Researcher: The starting design is an antibody Fv against the anti-sigma F factor antagonist from Eubacteriales. How does it sit?

Target: MDISFDVIGKNMIITMEKELDHHNAEIVRNAADKYIYTNKITNIIFDFKKTIFMDSSGIGVILGRYKMVSTLGGKISVVNVRPEVERILLLSGLYKLIKKYESLEEALENENV

Starting design: VH: QVQLVQSGAELKKPGSSVKVSCKASGYPRKFYSFNWVKQAPGQGLEWIGRIYHKLGYIHYNQDFKDKATLTVDKSTNTAYMELSSLRSEDTAVYYCARRYLGDDEDWGQGTLVTVSS VL: DIQMTQSPSTLSASVGDRVTITCKASENIFSNFSWYQQKPGKAPKLLIYGASKLQTGVPSRFSGSGSGTDFTLTISSLQPDDFATYYCGQYVFNSLTFGQGTKVEVK

A model of the two together, with the target as the first chain:
């Protein structure tokens, strides 16, 4: 699996695979939940630089993590979103709840100022 | 080119403290961390903790939370590690390493701290 | 706590040999994994990051493989400059843990 998890401060950066489907979504959910509590993560940044396809299970992962980190006062951001994934995010209505940035550095600048 | 230059070797008595410095230069990113690593004579590498240059967050290895104190001086781009209540088992080479994500890492030359009576 | 276990602890080899070092993580660390080389009196040097990606300036005879819990460093044809101690390291989330090291020495 080419999913990676990195931490910068209180931000967990999840670099997603080429496709985000039911199987990958479960892996992301379980890992993120485990490490949020042990590492006091409050913000999650989903990096979609590799991602060209996402289905409704991916939307569910993002929404579920939004609900979780919101109880901790944190935020969800997405970066490097390609047109294919952008369409799914727009149609889902998630941009009412999460922020999009053009790059990881931009997200870090705005979420930690 | 990124360079990390550490302060010179220290000879210390038991019960004293020491402050090791690590000055970074030439790195363009803002959101990197300084990581400190201990290597006792003939031993492997042991992570002490990290401090984020811009963000200021600190994460300690639990084994070192009562031994090491990490700080950073943003104006001089210098990280510091202070070791307290020195004992003979604190004798080691101490490295600083700059990390961004997993793909970007540089190491200082190391600082020998010797604790003897 | 994530523990990293290297095998073997010491390896005797000759120039030209294919060398394989393994590292096992106590839990899934995905590809948040690096290999380091250290020579006596020198700082560790990053060889491989992301489990399989060569750091700039590292010779192509070095390769890394694996994900999850089992990782391998391979030197396809050992050179005189490669006699050193090798460490694996994991960097999942807020921790950084090293293996105990593998010394590659002259046979």
């Amino acid at each position: 699996m080419d999913i990676s998890f990195d931490v910068i401060g209180k931000n967990m950066i999840i670099t997603m695979e080429k496709e985000l489907d039911h199987h990958n979504a479960e892996i992301v959910r379980n890992a993120a939940d485990k490490y949020i509590y042990t590492n006091k993560i409050t913000n999650i940044i989903f990096d979609f630089k590799k991602t060209i396809f996402m289905d409704s299970s991916g939307i569910g992962v993002i929404l579920g993590r939004y609900k979780m980190v919101s109880t901790l006062g944190g935020k969800i951001s997405v970066v490097n979103v390609r047109p294919e994934v952008e369409r799914i995010l727009l149609l889902s209505g998630l941009y009412k709840l999460i922020k999009k940035y053009e790059s990881l550095e931009e997200a870090l600048e705005n979420e930690n100022v | 080119q990124v360079q990390l230059v550490q302060s010179g070797a220290e000879l210390k008595k038991p019960g004293s403290s020491v402050k090791v410095s690590c000055k970074a230069s030439g790195y363009p990113r803002k959101f990197y961390s300084f990581n400190w690593v201990k290597q006792a004579p003939g031993q492997g590498l042991e992570w002490i903790g990290r401090i984020y240059h811009k963000l200021g967050y600190i994460h300690y290895n639990q084994d070192f939370k009562d031994k090491a104190t990490l700080t950073v001086d943003k104006s001089t781009n210098t990280a510091y590690m202070e070791l307290s209540s020195l004992r003979s088992e604190d004798t080691a080479v101490y490295y600083c390493a700059r990390r961004y994500l997993g793909d970007d890492e540089d190491w200082g030359q190391g600082t020998l701290v010797t604790v003897s009576s | 706590d994530i523990q990293m276990t290297q095998s073997p602890s010491t390896l005797s080899a000759s120039v030209g040999d294919r060398v394989t070092i393994t590292c096992k993580a106590s839990e899934n660390i995905f590809s948040n994994f690096s290999w380091y080389q250290q020579k006596p009196g020198k700082a560790p040097k990053l060889l491989i990051y992301g489990a399989s990606k060569l750091q700039t300036g590292v010779p192509s005879r070095f390769s890394g493989s694996g994900s999850g819990t089992d990782f391998t460093l391979t030197i396809s044809s050992l050179q005189p400059d490669d006699f050193a101690t090798y460490y694996c390291g994991q960097y999942v989330f807020n921790s950084l843990t090293f293996g105990q090291g593998t010394k590659v020495e002259v046979k």

Modeller: All structures and binding effects here are computed and would need testing by experiment. Numbering is sequential along each chain, and residues without a heavy-chain or light-chain label are the target's.

The antibody straddles the target's N-terminal strand and neighbouring helices. Light-chain Phe30, Val92 and Phe93 cover a hydrophobic patch around Phe5 and Tyr35, with light-chain Glu27 pairing with Lys34 nearby. The heavy chain rests against Ile8 and Leu108 and forms salt bridges to Glu105 and Glu109.

Researcher: What happens with heavy-chain Tyr100→Ile and light-chain Val92→Tyr?

Modeller: Predicted binding is about unchanged, so the starting design remains the parent. The new tyrosine reaches Phe5 as well as Tyr35, but the isoleucine gives up packing on Ile8 and a hydrogen bond to Glu105. These effects may cancel.

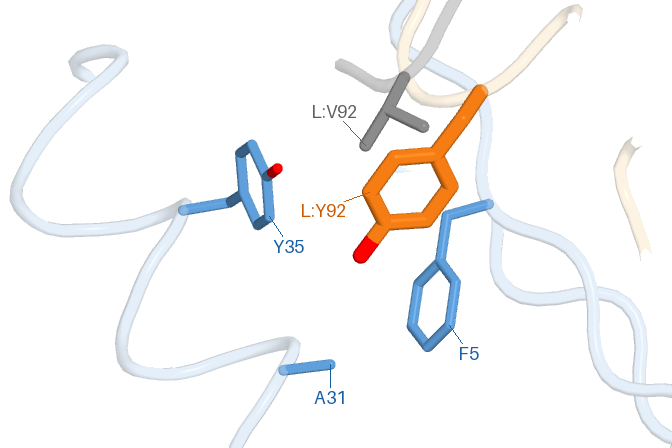
Light-chain Val92→Tyr beside Phe5, Ala31 and Tyr35, with the old side chain gray, the new one orange and target residues blue. Here and below, any dashes link polar atoms that lie close in one sampled model; the description keeps to bonds found in a majority of the models.

Researcher: And heavy-chain Phe31→Pro with light-chain Glu27→Asp and Tyr91→Ala?

Modeller: This candidate is predicted to diminish binding. Proline still touches Leu108, but its neighbour, heavy-chain Lys30, loses the salt bridge to Glu109. The aspartate keeps the Lys34 pairing, and light-chain Tyr91 makes little contact to begin with. No single cause stands out.

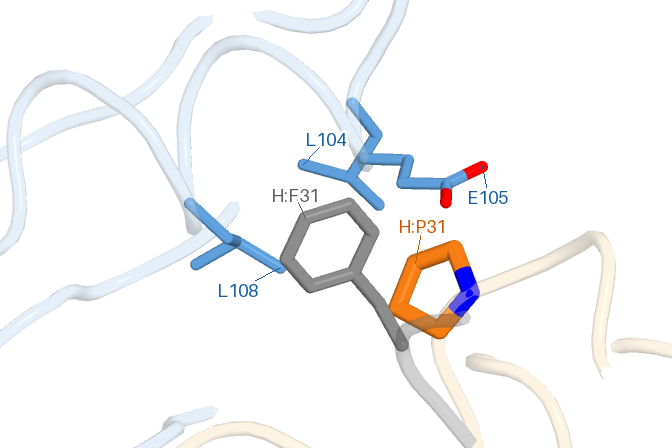
Heavy-chain Phe31→Pro near Leu104, Glu105 and Leu108.

Researcher: What about light-chain Glu27→Asp with Val92→Ala?

Modeller: The pair is predicted to boost binding and becomes the parent. The shorter acid still pairs with Lys34. Alanine only grazes Tyr35, while light-chain Phe30 and Asn32 gain contacts with that ring, perhaps because the smaller side chain makes room.

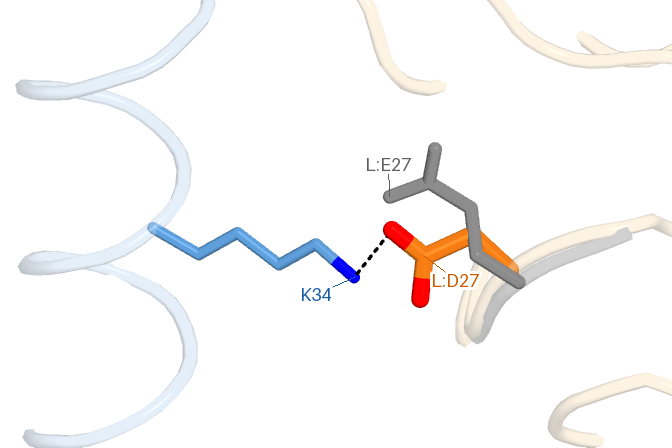
Light-chain Glu27→Asp beside Lys34.

Researcher: Heavy-chain Leu101→Ile and light-chain Phe93→Lys?

Modeller: They are predicted to diminish binding sharply. In the parent, the leucine lies against Asp6 and Ile8, and the phenylalanine against Lys34 and Asn39. A positive charge near Lys34 could be unfavourable, but this candidate's pose is too uncertain to explain the loss.

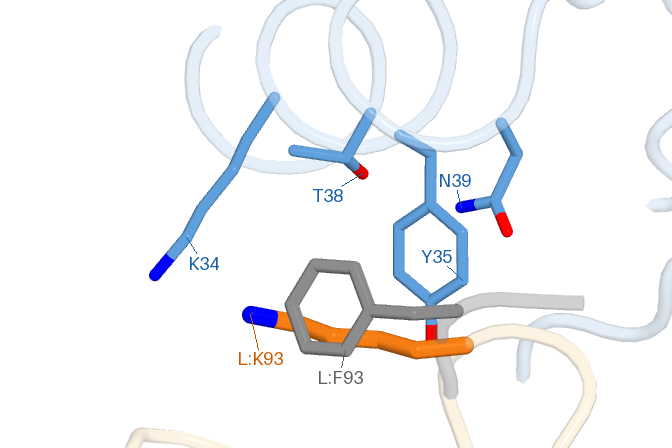
Light-chain Phe93→Lys with Lys34, Tyr35 and Asn39.

Researcher: How do heavy-chain Tyr52→Trp and light-chain Asn28→Asp fare?

Modeller: Together they are predicted to boost binding, and both carry forward. Tryptophan keeps the packing on Ile8 but drops the contacts with Gly9, while heavy-chain Tyr57 also settles against Ile8. The aspartate hardly meets Lys34, though its charge suits that neighbour. Either could be responsible.

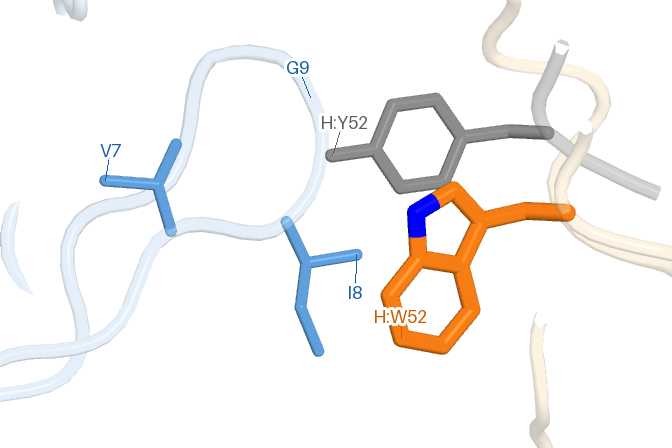
Heavy-chain Tyr52→Trp beside Val7, Ile8 and Gly9.

Researcher: And heavy-chain Leu55→Phe with light-chain Ala92→Leu and Phe93→Leu?

Modeller: This set is predicted to boost binding and becomes the parent. Light-chain Leu92 packs against Phe5 and Tyr35. Light-chain Leu93 trades Lys34 and Asn39 for Phe5 and Val7, keeps Tyr35, and hydrogen-bonds backbone to backbone with Phe5. Heavy-chain Phe55 leaves Asn112 and only brushes Leu108, so the leucines' fit to the hydrophobic patch seems the likelier explanation.

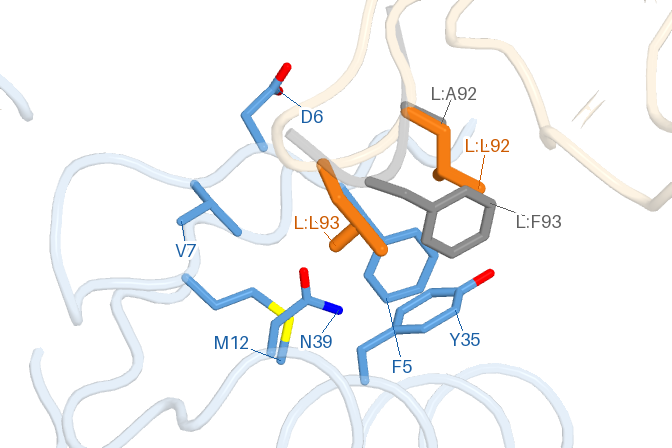
Light-chain Ala92→Leu and Phe93→Leu among Phe5, Val7 and Tyr35.

Researcher: What do light-chain Asp27→Glu and Asn94→Val do?

Modeller: Predicted binding holds level, and the parent stays. Glutamate loses the Lys34 salt bridge, while valine sits against Val7 as asparagine does. That bridge may be dispensable.

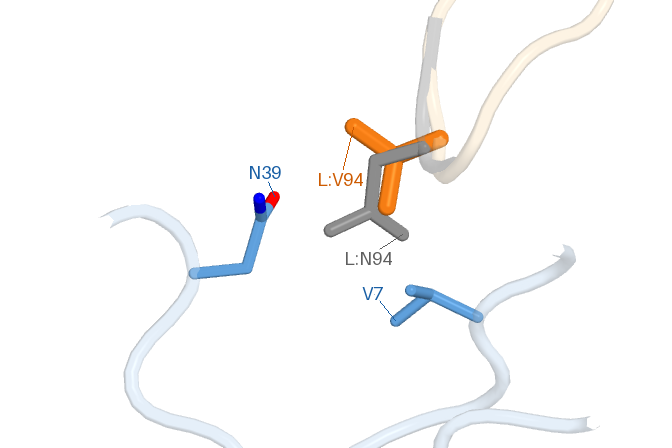
Light-chain Asn94→Val near Val7 and Asn39.

Researcher: Heavy-chain Tyr57→Arg with light-chain Phe30→Leu?

Modeller: These are predicted to diminish binding greatly. Arginine keeps Gly9 but loses Ile8. The phenylalanine in CDR-L1 spans Phe5, Ile27, Ala31 and Tyr35, whereas leucine reaches only Phe5. The adjacent light-chain Ser31 also loses its backbone bond to Ile3.

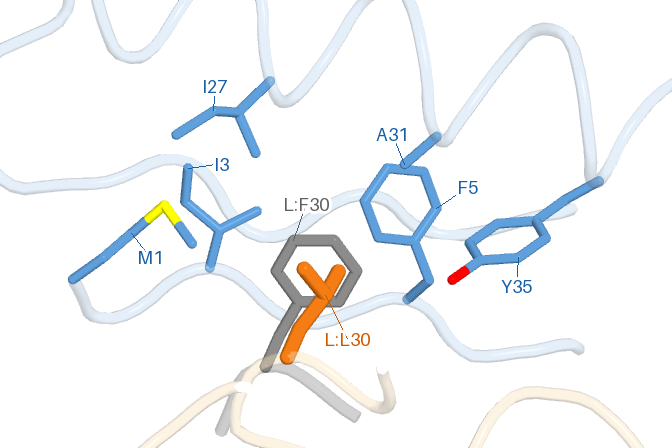
Light-chain Phe30→Leu amid Phe5, Ile27, Ala31 and Tyr35.

Researcher: What if light-chain Phe30→Leu comes with heavy-chain Phe55→Trp?

Modeller: That too is predicted to diminish binding greatly. Tryptophan gains packing on Ile8 and Leu108, but leucine again retains only Phe5, and the salt bridge to Glu109 disappears.

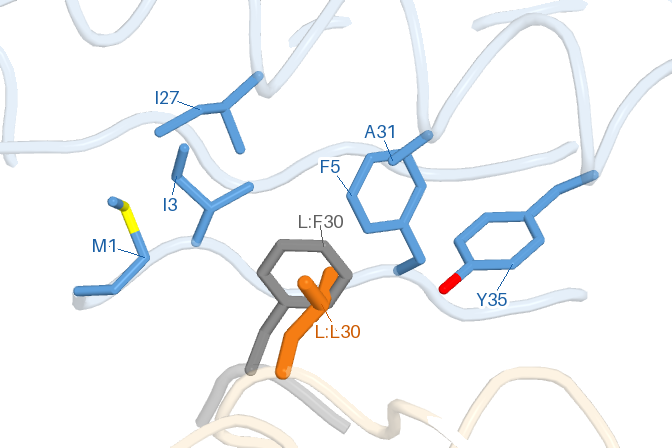
Light-chain Phe30→Leu with Phe5, Ile27, Ala31 and Tyr35.

Researcher: And heavy-chain Phe55→Tyr with Tyr57→Asp?

Modeller: No appreciable change in binding is predicted, so neither is kept. Aspartate lets go of Ile8 and Gly9, while the new tyrosine picks up Ile8 and Val113. One position may cover Ile8 for the other.

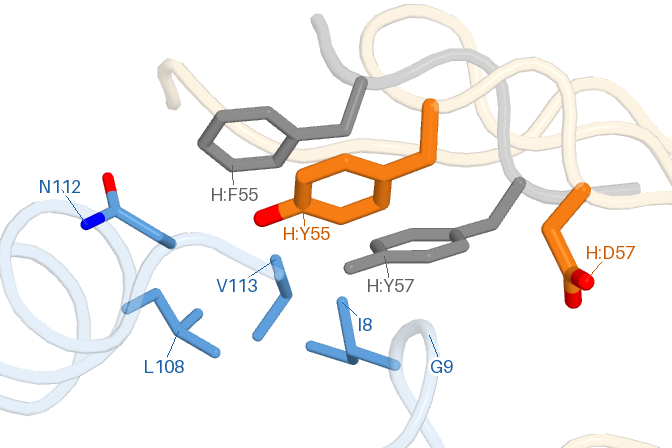
Heavy-chain Phe55→Tyr and Tyr57→Asp near Ile8, Gly9 and Val113.

Researcher: Heavy-chain Tyr57→Gln and light-chain Leu93→Asn?

Modeller: This candidate is predicted to diminish binding steeply. Glutamine exchanges packing for a hydrogen bond to the Gly9 backbone. Asparagine keeps Tyr35 but loses Phe5, Val7 and the backbone bond. Since the previous candidate tolerates losing heavy-chain Tyr57, the polar amide in the hydrophobic patch is the stronger suspect.

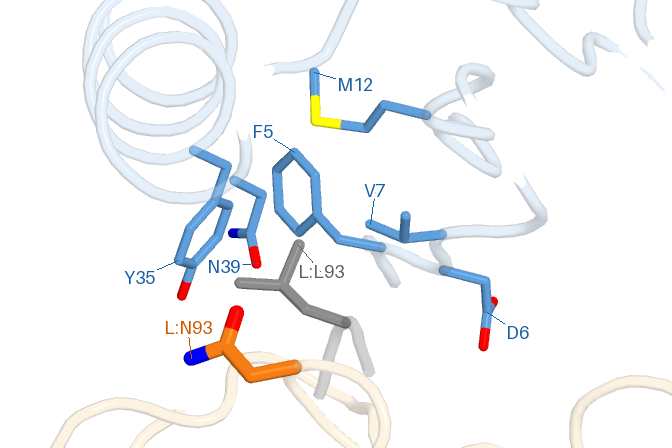
Light-chain Leu93→Asn beside Phe5, Val7 and Tyr35.

Researcher: How about heavy-chain Tyr100→Trp with light-chain Phe30→Leu?

Modeller: The combination is predicted to diminish binding markedly. Tryptophan preserves the Leu104 contact, while leucine again misses Ile27, Ala31 and Tyr35. Light-chain Phe30→Leu never appears alone, but large losses with different partners suggest the ring is needed to span this patch.

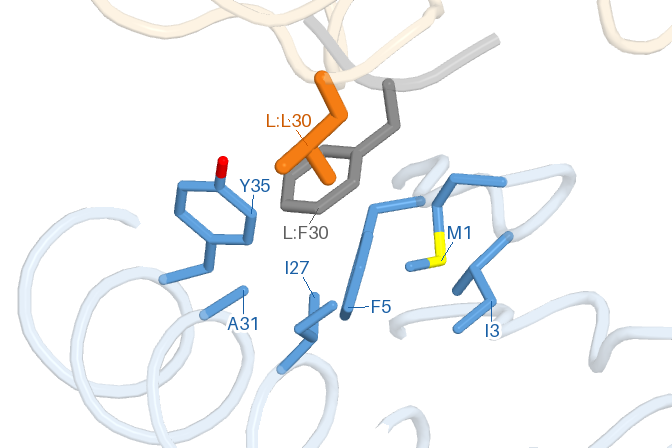
Light-chain Phe30→Leu facing Phe5, Ile27, Ala31 and Tyr35.

Researcher: Heavy-chain Phe31→Arg and Tyr100→Phe, plus light-chain Asn32→His?

Modeller: These are predicted to diminish binding severely. Arginine gives up the ring's packing on Glu105, Leu108 and Glu109, and the new phenylalanine loses Leu104. Histidine keeps Ser4 and the bond to the Phe5 backbone, but not the one to Asp6. Both chains lose contacts, so the cause is unresolved.

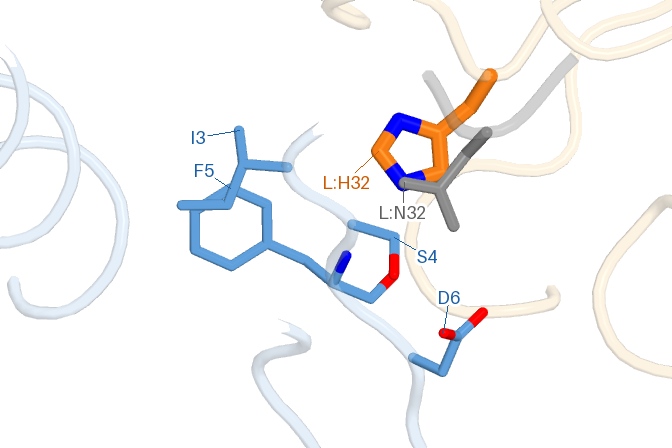
Light-chain Asn32→His along Ser4, Phe5 and Asp6.

Researcher: What about heavy-chain Lys30→Leu and light-chain Ser31→Gly?

Modeller: The pair is predicted to diminish binding. Uncharged leucine cannot pair with Glu109. Glycine keeps the backbone bond to Ile3 but loses serine's bond to Met1, and may make the loop more flexible.

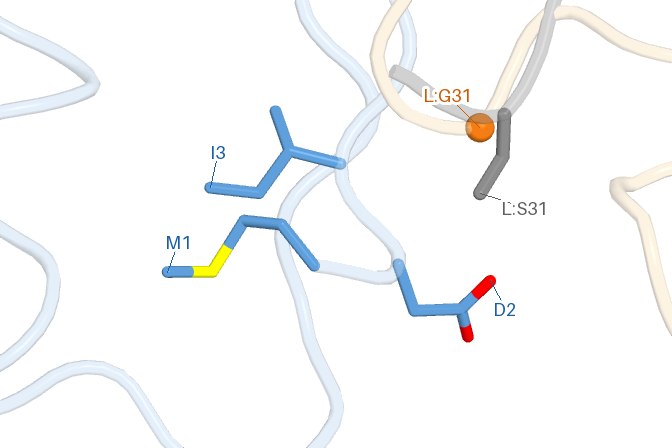
Light-chain Ser31→Gly beside Met1, Asp2 and Ile3.

Researcher: And heavy-chain Trp52→Glu with light-chain Asn32→Gln and Gln55→Arg?

Modeller: Binding is predicted to stay much the same, and the parent stands. Glutamate still touches Ile8 and adds a bond to the Gly9 backbone. The new glutamine preserves asparagine's bonds to Phe5 and Asp6, suggesting either amide fits. Light-chain position 55 has no lasting target contact either way.

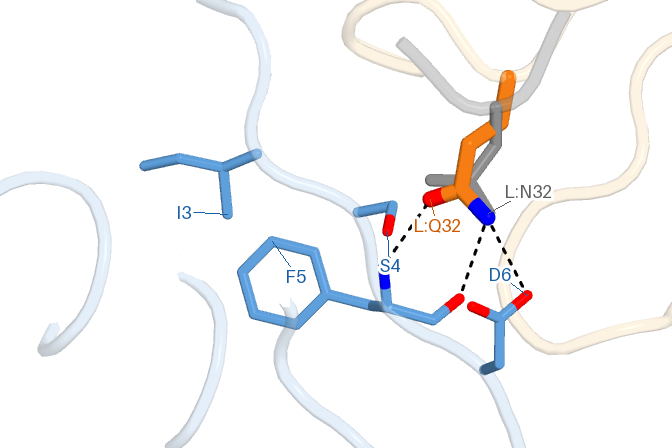
Light-chain Asn32→Gln along Ser4, Phe5 and Asp6.

Researcher: Heavy-chain Tyr100→Pro and light-chain Asn94→Asp?

Modeller: Their predicted effect on binding is neutral, so they are set aside. Proline loses Leu104, but heavy-chain Leu101 takes up that contact, which may compensate. Aspartate stays against Val7, like asparagine.

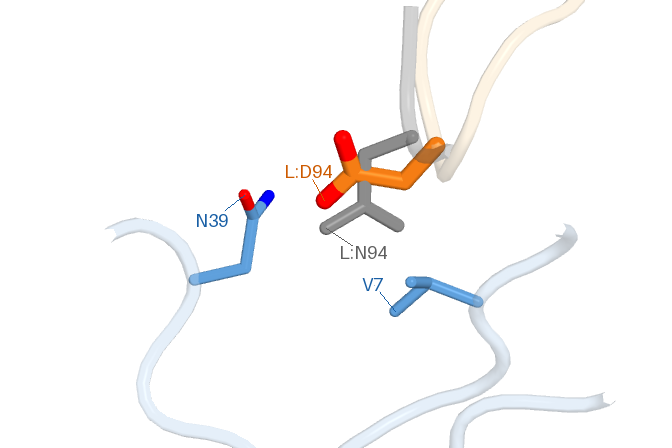
Light-chain Asn94→Asp near Val7 and Asn39.

Researcher: What do light-chain Lys53→Glu and Leu93→Ile bring?

Modeller: Predicted binding is similar, and the parent is retained. Glutamate removes a like-charge encounter with Lys50 without forming a steady contact. Isoleucine keeps leucine's hydrophobic contacts and adds a backbone bond to Val7, with no net gain.

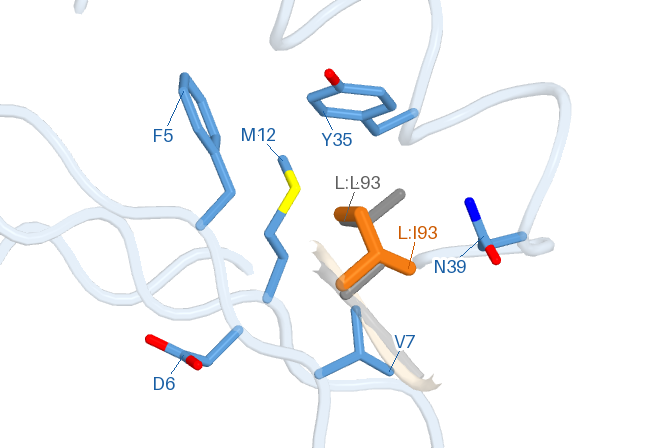
Light-chain Leu93→Ile among Phe5, Val7 and Tyr35.

Researcher: And heavy-chain Phe31→Gly with light-chain Ser31→Gly?

Modeller: They are predicted to diminish binding. The heavy-chain glycine has no side chain to cover Leu108 and Glu109, and the neighbouring salt bridge goes too. The light-chain glycine again loses Met1. Either loss could matter.

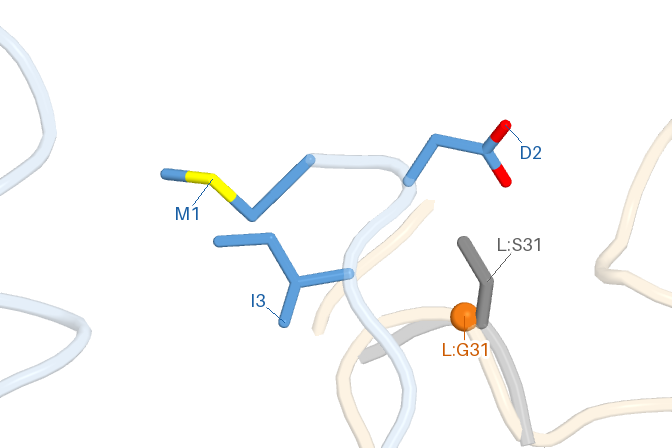
Light-chain Ser31→Gly with Met1, Asp2 and Ile3.

Researcher: Which design is best overall, and what does this target want?

Modeller: The best carries heavy-chain Tyr52→Trp and Leu55→Phe, with light-chain Glu27→Asp, Asn28→Asp, Val92→Leu and Phe93→Leu. It is predicted to boost binding greatly over the start, with a confidently modelled interface.

Final design: VH: QVQLVQSGAELKKPGSSVKVSCKASGYPRKFYSFNWVKQAPGQGLEWIGRIWHKFGYIHYNQDFKDKATLTVDKSTNTAYMELSSLRSEDTAVYYCARRYLGDDEDWGQGTLVTVSS VL: DIQMTQSPSTLSASVGDRVTITCKASDDIFSNFSWYQQKPGKAPKLLIYGASKLQTGVPSRFSGSGSGTDFTLTISSLQPDDFATYYCGQYLLNSLTFGQGTKVEVK

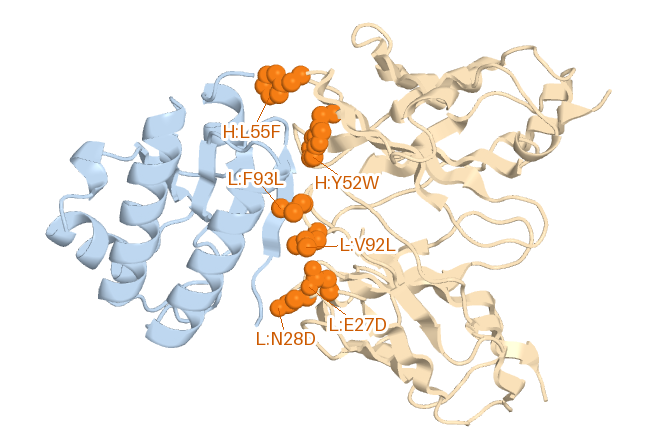
The final complex, with the target pale blue, the binder pale orange and side chains that differ from the start as orange spheres.

Modeller: The predictions favour thorough hydrophobic cover around Phe5 and Tyr35: an aromatic ring at light-chain 30, leucine at light-chain 92, and leucine or isoleucine at light-chain 93. Along the target's N-terminal residues, they favour hydrogen bonds from light-chain Ser31 and an amide at light-chain 32. At the helix bearing Leu108 and Glu109, they favour heavy-chain Phe31 for packing and heavy-chain Lys30 for its charge. Heavy-chain 52, 55, 57 and 100 and light-chain 94 appear more adaptable.

Because mutations come in groups, these preferences are inferences. The changes to avoid are those accompanying predicted losses, chiefly leucine at light-chain 30, a polar or charged side chain at light-chain 93, glycine at light-chain 31, and removal of the ring at heavy-chain 31.